The starting design was an antibody Fv modelled against subunit TFB5 of the general transcription and DNA repair factor IIH from Gibberella zeae.

Target: MPRAIRGVLIECDPSIKSIIVSIDSANHDYIIEDLDDERVVVKENMVSMLKAKLEDRLKENLPPEEESGSE

Starting design: VH: EVQLVQSGAEVKKPGASVKVSCKASGYTFTVYEMHWVRQAPGQGLEWIGGILIALDVPIYRRKFQGRVTMTADTSTSTVYMELSSLRSEDTAVYYCARLSYSSLDYWGQGTLVTVSS VL: DVQVTQSPSSLSASVGDRVTITCRSSQSLLTSSGKNYLSWYLHKPGKAPQLLIYEASKRASGVPDRFSGSGSGTDFTLTISSLQPEDFATYYCMQNLATPFTFGQGTKVEIK

Structure prediction before any mutation:
């Protein structure tokens, strides 16, 4: 049975799902199928690039480094 | 059938590190996020962070940023949480829990970490 | 960050009583898909937390019919229609719309 693209099913929280959809929106390079608010199938061969893009987007949302709370 | 089995209790001194394991079975490990929640004595539940295993992307609560590392080993279906620079207030029961159906549906049995001088 | 606040902090009730616990979120937990990212957990000393209700109103597998969840947006309720001896525990709501995931402070239910 022929297969065009191998997919990886991911179920994640909606905030992360939203970021993945945002990353894909430019050129549709990553998502095979957007199932619902929590689930997405991504191209297996794009997992490493998607990881990098997601980590960059999460770093952008961090405030400047500050000392964590202490007693 | 879904099971999350955690490593045993730990006793640590201030300034040390602890690494707690969570071995999953009964489902496709890489599909779901794994999260860590703790409860200190007399306190409520506190979310520490989680890891999106398929992409190997951890997400930490800000107060733990810089002290916590979450990793996954897909060959053993095991998630690890390492907490460094331990303080007495880190004494707690630490739970792993799977995110599914928009909720934490299965939980590990908990690992007591005691930090005392 | 999204905050969730429970009320009351504790209560005492008799077996057979109807018990109501509320959870209020600082932001709406309802998405355009019609889902509310609010869940309820039961926690007994020495045991792992147990999921009771997900998506505000859906009962988890194996959870008795006496547990029900309601509400949408920012205001949510857990109801135990007829309290049983095994229901004494601490109950938590949690939002997971956005990280950091946040729990309410807990509601301790004591049976008298």
């Amino acid at each position: 049975m022929p297969r065009a693209i191998r997919g990886v099913l991911i179920e994640c929280d909606p905030s992360i799902k939203s970021i993945i959809v945002s990353i894909d929106s430019a050129n549709h390079d990553y998502i095979i199928e957007d199932l619902d608010d929590e689930r997405v199938v991504v191209k297996e061969n794009m997992v490493s690039m998607l990881k990098a893009k997601l980590e960059d987007r999460l770093k952008e949302n961090l405030p400047p480094e500050e000392e964590s709370g202490s007693e | 059938e879904v099971q999350l089995v955690q490593s045993g209790a730990e006793v640590k001194k201030p300034g040390a590190s602890v690494k707690v394991s969570c071995k999953a079975s009964g489902y496709t490990f890489t599909v779901y996020e794994m999260h860590w929640v703790r409860q200190a004595p007399g306190q409520g539940l506190e979310w520490i962070g989680g890891i999106l295993i398929a992409l190997d992307v951890p997400i930490y609560r800000r107060k733990f940023q810089g002290r916590v590392t979450m990793t996954a080993d897909t060959s053993t279906s095991t998630v690890y949480m390492e907490l460094s620079s331990l303080r007495s207030e880190d004494t707690a029961v630490y739970y792993c829990a799977r995110l599914s159906y928009s909720s934490l549906d299965y939980w590990g049995q908990g690992t007591l970490v005691t930090v005392s001088s | 960050d999204v905050q969730v606040t429970q009320s009351p902090s504790s209560l005492s009730a008799s077996v057979g009583d109807r018990v109501t616990i509320t959870c209020r979120s600082s932001q709406s937990l309802l998405t355009s898909s019609g889902k509310n990212y609010l869940s309820w957990y039961l926690h007994k000393p020495g045991k792992a937390p147990q999921l009771l209700i997900y998506e505000a109103s859906k009962r988890a597998s194996g959870v008795p019919d006496r547990f029900s969840g309601s509400g949408s947006g920012t205001d949510f309720t857990l109801t135990i229609s007829s309290l049983q001896p095994e229901d004494f525990a601490t109950y938590y709501c949690m939002q997971n719309l956005a990280t950091p995931f946040t729990f309410g402070q807990g509601t301790k239910v004591e049976i008298k």

All structures and binding effects described here were computed, not measured. Binder residues carry the prefix H: (heavy chain) or L: (light chain), target residues have none, and numbering is sequential along each chain.

CDR-H1 lay along a target strand, with H:V31 against L9 and its backbone hydrogen-bonded to that of E11. CDR-H2 covered a hydrophobic patch formed by I10, I16, V47, L50 and L54, while H:D56 paired with K51. H:E33, H:L99 and L:F101 surrounded the loop residue D13, and CDR-L1 made polar contacts with D37 and E38.

## Design 1: H:L52->R and L:T31->R

This variant was predicted to be a far weaker binder than the starting design, which remained the running best. H:L52 had rested on I10, and L:T31 had hydrogen-bonded to D37. No reliable pose emerged with the arginines. A charge may suit the hydrophobic patch poorly, but neither replacement was tested alone.

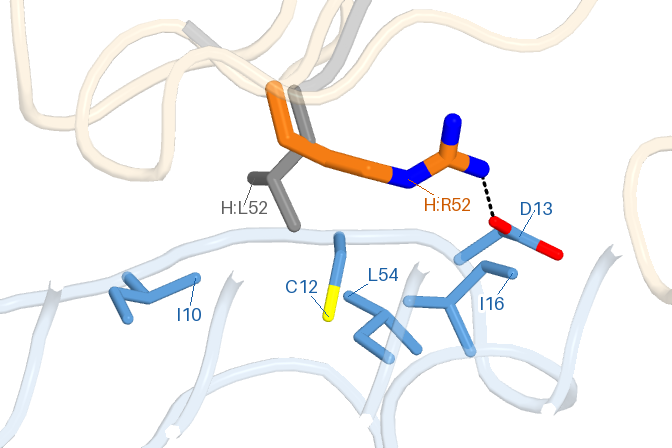
H:L52->R near I10, C12, D13, I16 and L54, with the old side chain gray, the new one orange and target residues blue. Dashes in these pictures mark polar contacts in a single prediction; some don't hold up in repeat predictions, and the text doesn't count them.

## Design 2: H:V31->A

The prediction for H:V31->A was much poorer binding. Valine had covered L9 beside the backbone bond to E11, and the alanine variant could not be placed with confidence. The branched side chain may have steadied this pairing with the strand.

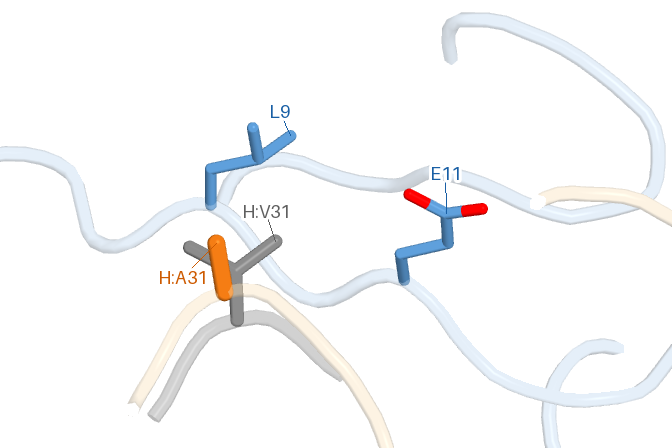
H:V31->A beside L9 and E11.

## Design 3: H:Y32->H and H:S102->T

Together these replacements were a probable loss for predicted binding. Histidine hydrogen-bonded to E11 where tyrosine had packed, while threonine in CDR-H3, like serine, only grazed E38. The contacts offered no clear explanation.

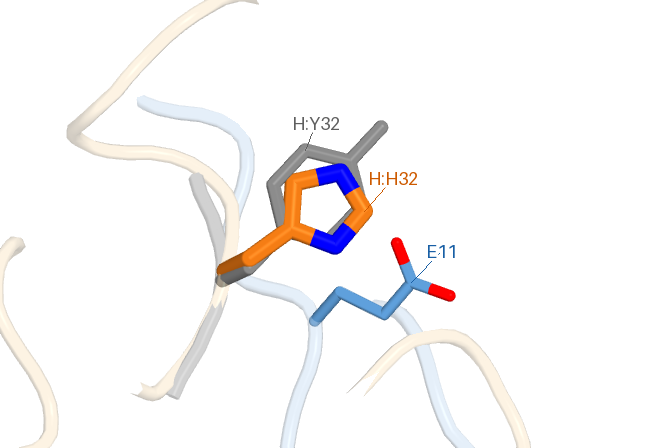
H:Y32->H beside E11.

## Design 4: H:L99->F and L:T99->K

This variant was computed to be a far stronger binder and became the running best. In CDR-H3, phenylalanine reached C12 as well as D13. In CDR-L3, lysine formed a salt bridge with D13, which threonine had scarcely contacted. Fuller packing and charge pairing may both have contributed.

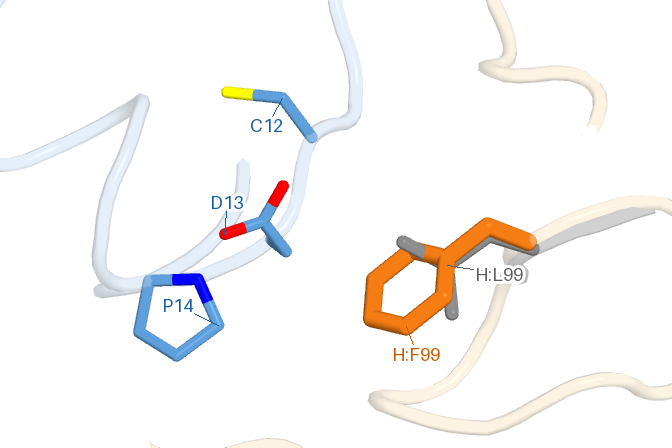
H:L99->F with C12, D13 and P14.

## Design 5: H:L55->F and H:S102->H

The modelled result for this pair was much poorer binding. Phenylalanine kept leucine's contacts with I10, V47 and L50 and added I20, K51 and L54, while histidine retained a hydrogen bond to E38. However, H:L52 and H:A54 left I10, and H:D56 lost its backbone hydrogen bond to K51, suggesting that the larger ring displaced its CDR-H2 neighbours.

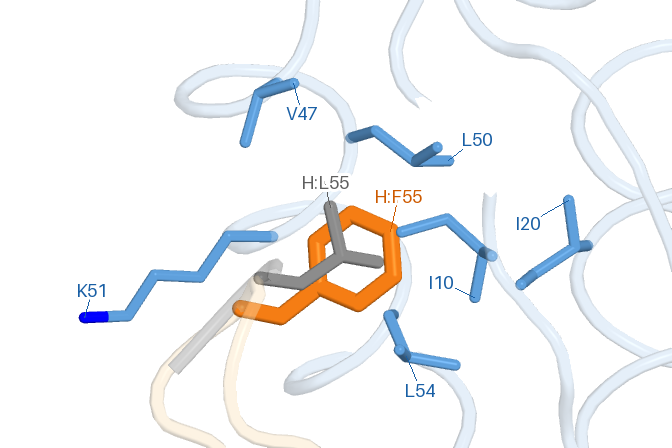
H:L55->F among I10, I20, V47, L50, K51 and L54.

## Design 6: H:V31->E

H:V31->E was a predicted loss for binding. Glutamate preserved both the L9 contact and the backbone bond to E11, so the contacts did not account for the decline. An added negative charge near E11 may have been unfavourable.

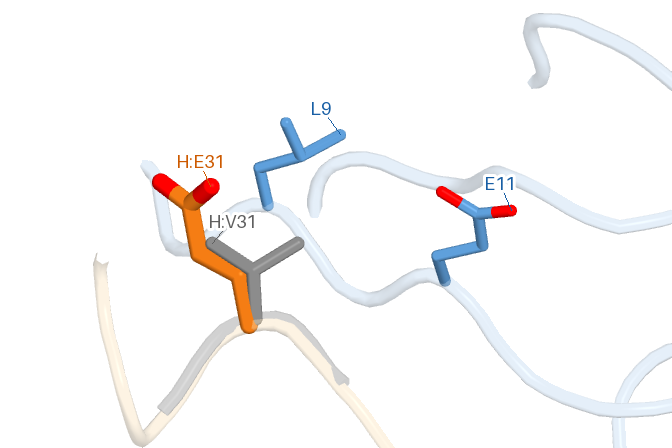
H:V31->E beside L9 and E11.

## Design 7: H:V31->S and H:E33->M

This variant was about equal to the running best in predicted binding and was not kept. Serine maintained valine's contacts. Methionine stayed on C12, giving up glutamate's hydrogen bond to the D13 backbone but removing a like charge beside that aspartate. Opposing effects could have cancelled.

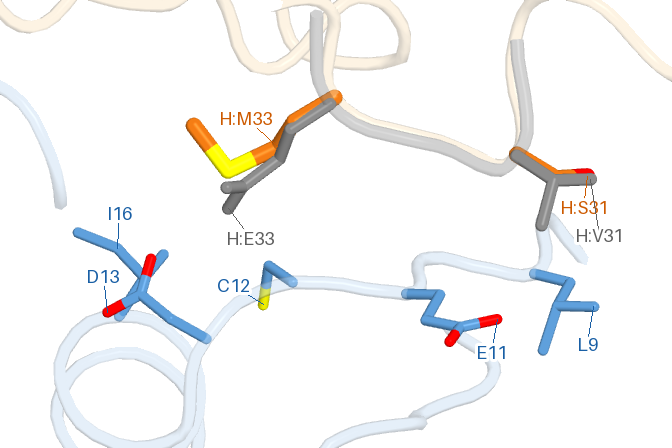
H:E33->M and H:V31->S with L9, E11, C12, D13 and I16.

## Design 8: H:F99->G

For H:F99->G, the computed outcome was far poorer binding. The ring's packing on C12 and D13 disappeared, as did hydrogen bonds from H:E33 to D13 and from H:S100 to E11. Glycine probably left a gap and loosened CDR-H3.

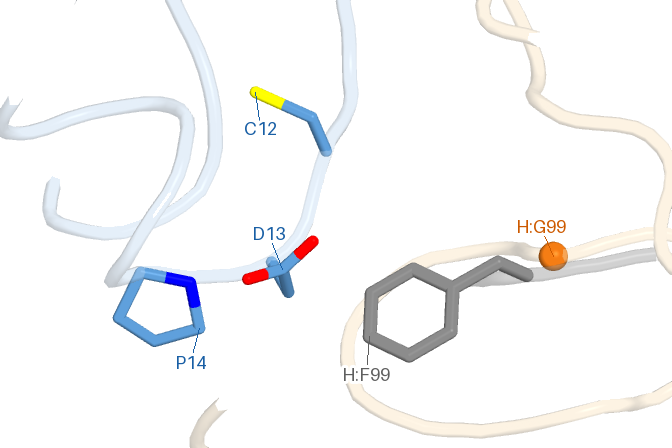
H:F99->G with C12, D13 and P14.

## Design 9: H:S102->R

H:S102->R was a loss for modelled binding. Serine's hydrogen bond to E38 gave way to packing and a salt bridge, but H:F99 left C12 and H:E33 lost its bond to D13. Accommodating the long side chain may have cost more than the charge pair returned.

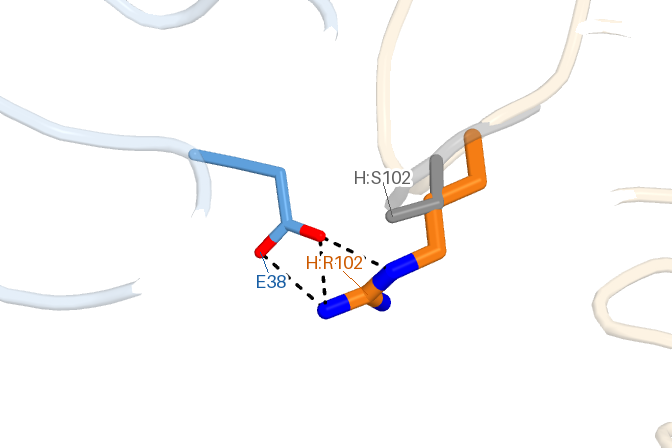
H:S102->R beside E38.

## Design 10: H:F99->I

The H:F99->I variant was predicted to bind more weakly than the running best. Isoleucine did not hold the contacts with C12 and D13, and the same neighbouring hydrogen bonds vanished as with glycine. Hydrophobicity alone seemed insufficient without the ring's reach and shape.

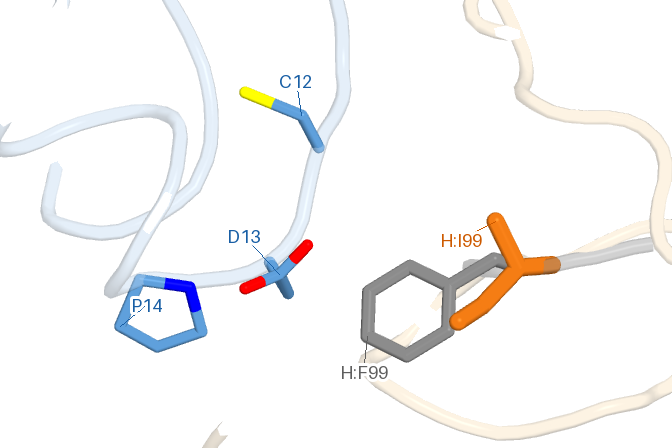
H:F99->I with C12, D13 and P14.

## Design 11: H:L55->Y

The prediction for H:L55->Y was far poorer binding. Leucine had fitted against I10 on the strand and V47 and L50 on a helix. The tyrosine variant yielded no dependable pose, perhaps because a bulky ring with a polar hydroxyl fitted this site badly.

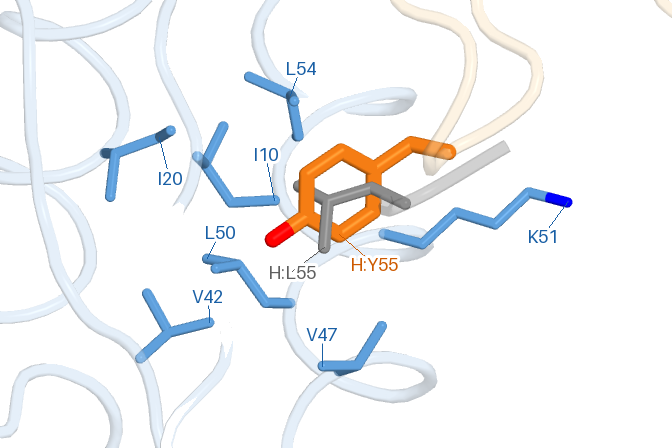
H:L55->Y among I10, I20, V42, V47, L50, K51 and L54.

## Design 12: L:K99->V

L:K99->V was a computed loss for binding. Valine gave up the salt bridge to D13 and merely brushed D13 and S15, while the bridge from L:K35 to E38 also disappeared. A nonpolar side chain presumably offered little to this polar surface.

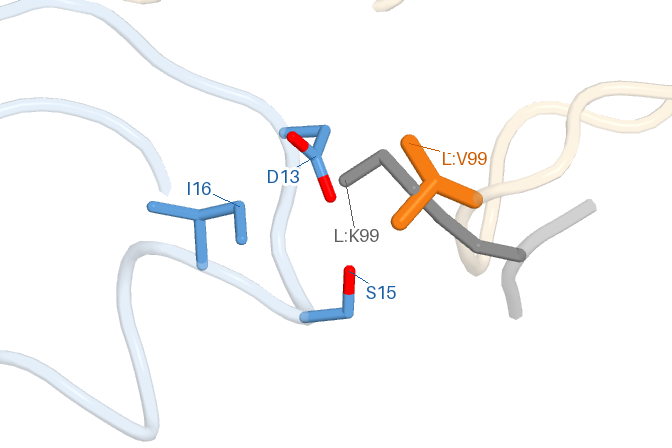
L:K99->V near D13, S15 and I16.

## Design 13: H:E33->M

The H:E33->M variant was predicted to be a stronger binder and became the running best. Methionine still packed on C12, and relief of the repulsion with D13 apparently outweighed the lost hydrogen bond to its backbone. The comparison also suggested that H:V31->S had offset this benefit in design 7.

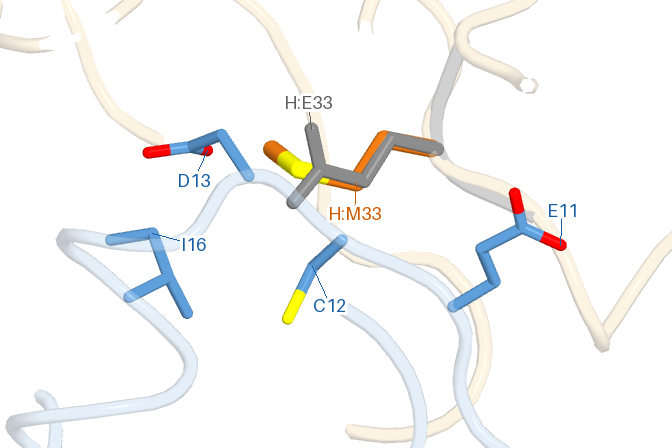
H:E33->M with E11, C12, D13 and I16.

## Design 14: H:L52->Y

For H:L52->Y, the modelled outcome was much poorer binding. Tyrosine exchanged leucine's I10 contact for packing on C12 and I16 and a hydrogen bond to D13. Meanwhile, H:M33 and H:F99 lost C12, and H:L55 lost V47. The ring appeared to crowd out its neighbours.

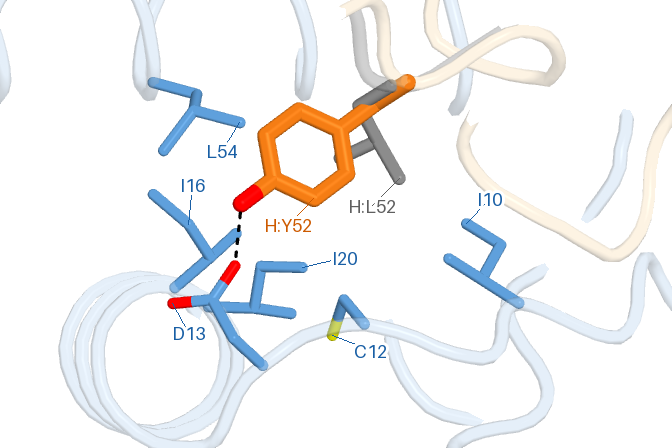
H:L52->Y among I10, C12, D13, I16, I20 and L54.

## Design 15: H:Y32->V

H:Y32->V was roughly neutral for predicted binding and was not carried forward. Valine lay against E11 as tyrosine had, suggesting that this contact did not require an aromatic ring.

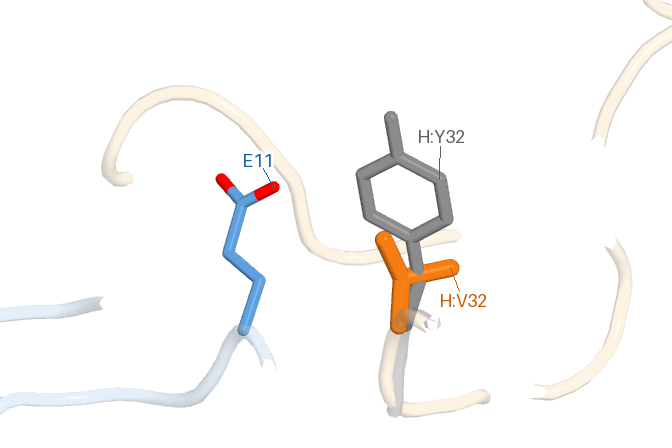
H:Y32->V beside E11.

## Design 16: H:L55->W

The H:L55->W variant was computed to be a far weaker binder than the running best. Tryptophan extended leucine's contacts to I20, K51 and L54, but H:L52 and H:A54 again lost I10, and H:D56 its backbone hydrogen bond to K51. Together with the phenylalanine and tyrosine variants, this pointed to a size limit.

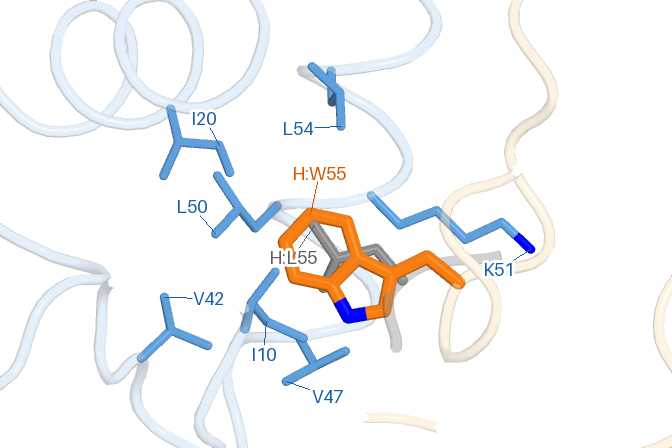
H:L55->W among I10, I20, V42, V47, L50, K51 and L54.

## Design 17: H:L104->I and L:K99->T

The prediction for this pair was slightly improved binding, and both replacements entered the running best. Neither residue at H:104 made lasting contact with the target. The restored threonine traded lysine's salt bridge to D13 and hydrogen bond to S15 for backbone hydrogen bonds with both and packing on D13. H:M33 also gained a backbone bond to E11. A closer fit may have compensated for the lost charge, although neither replacement was isolated.

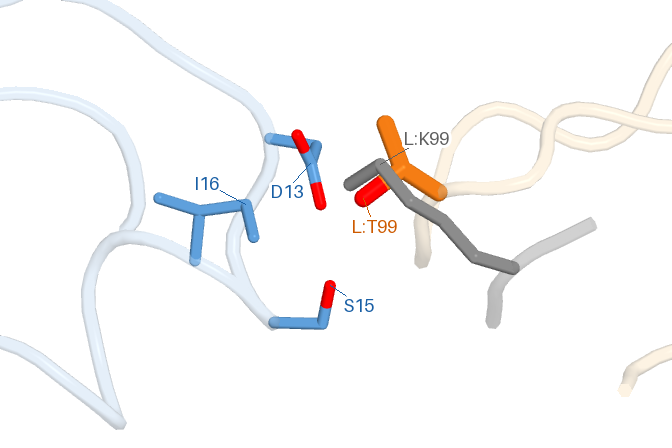
L:K99->T near D13, S15 and I16.

## Design 18: H:S103->E

H:S103->E was a slight gain for predicted binding and was kept. Neither serine nor glutamate engaged the target steadily, so the effect was probably indirect. CDR-H3 contacts shifted, with H:Y101 settling on E11, C12 and D13 as H:F99 left C12 and D13. H:M33 also lost its backbone bond to E11.

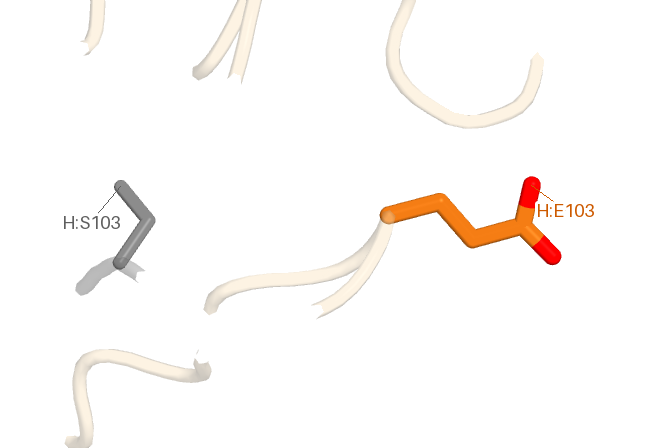
H:S103->E, with the old binder laid onto the new pose and no target residue near enough to draw.

## The final design and the target's preferences

Design 18 was the best overall, with a confidently modelled interface and far better predicted binding than the start. It carried H:E33->M, H:L99->F, H:S103->E and H:L104->I.

Final design: VH: EVQLVQSGAEVKKPGASVKVSCKASGYTFTVYMMHWVRQAPGQGLEWIGGILIALDVPIYRRKFQGRVTMTADTSTSTVYMELSSLRSEDTAVYYCARFSYSEIDYWGQGTLVTVSS VL: DVQVTQSPSSLSASVGDRVTITCRSSQSLLTSSGKNYLSWYLHKPGKAPQLLIYEASKRASGVPDRFSGSGSGTDFTLTISSLQPEDFATYYCMQNLATPFTFGQGTKVEIK

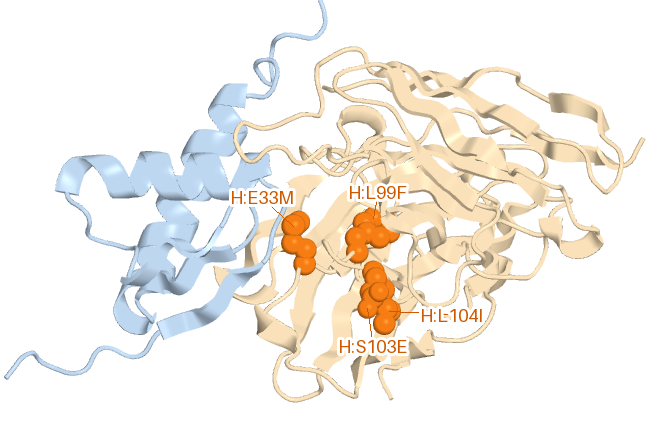
The final complex, with the target pale blue, the binder pale orange and side chains that differ from the start as orange spheres.

On the hydrophobic patch around I10, the predictions favoured leucine at H:52 and H:55, with H:D56 paired to K51 alongside. Along the strand, they preferred valine at H:31, whereas H:32 accepted tyrosine or valine. Around C12 and D13, they favoured uncharged methionine at H:33 and phenylalanine over glycine or isoleucine at H:99, although H:Y101 finally took over that ring's contacts. L:99 was served by a polar residue, lysine or threonine depending on context. L:T31, L:S33, L:K35 and L:Y37 supplied hydrogen bonds and a positive charge to D37 and E38.

The predictions argued against aromatic bulk at H:52 or H:55, acidic residues at H:31 or H:33, smaller side chains at H:31 or H:99, and arginine at H:102. Larger side chains that gained contacts of their own while their neighbours lost theirs were repeatedly disfavoured.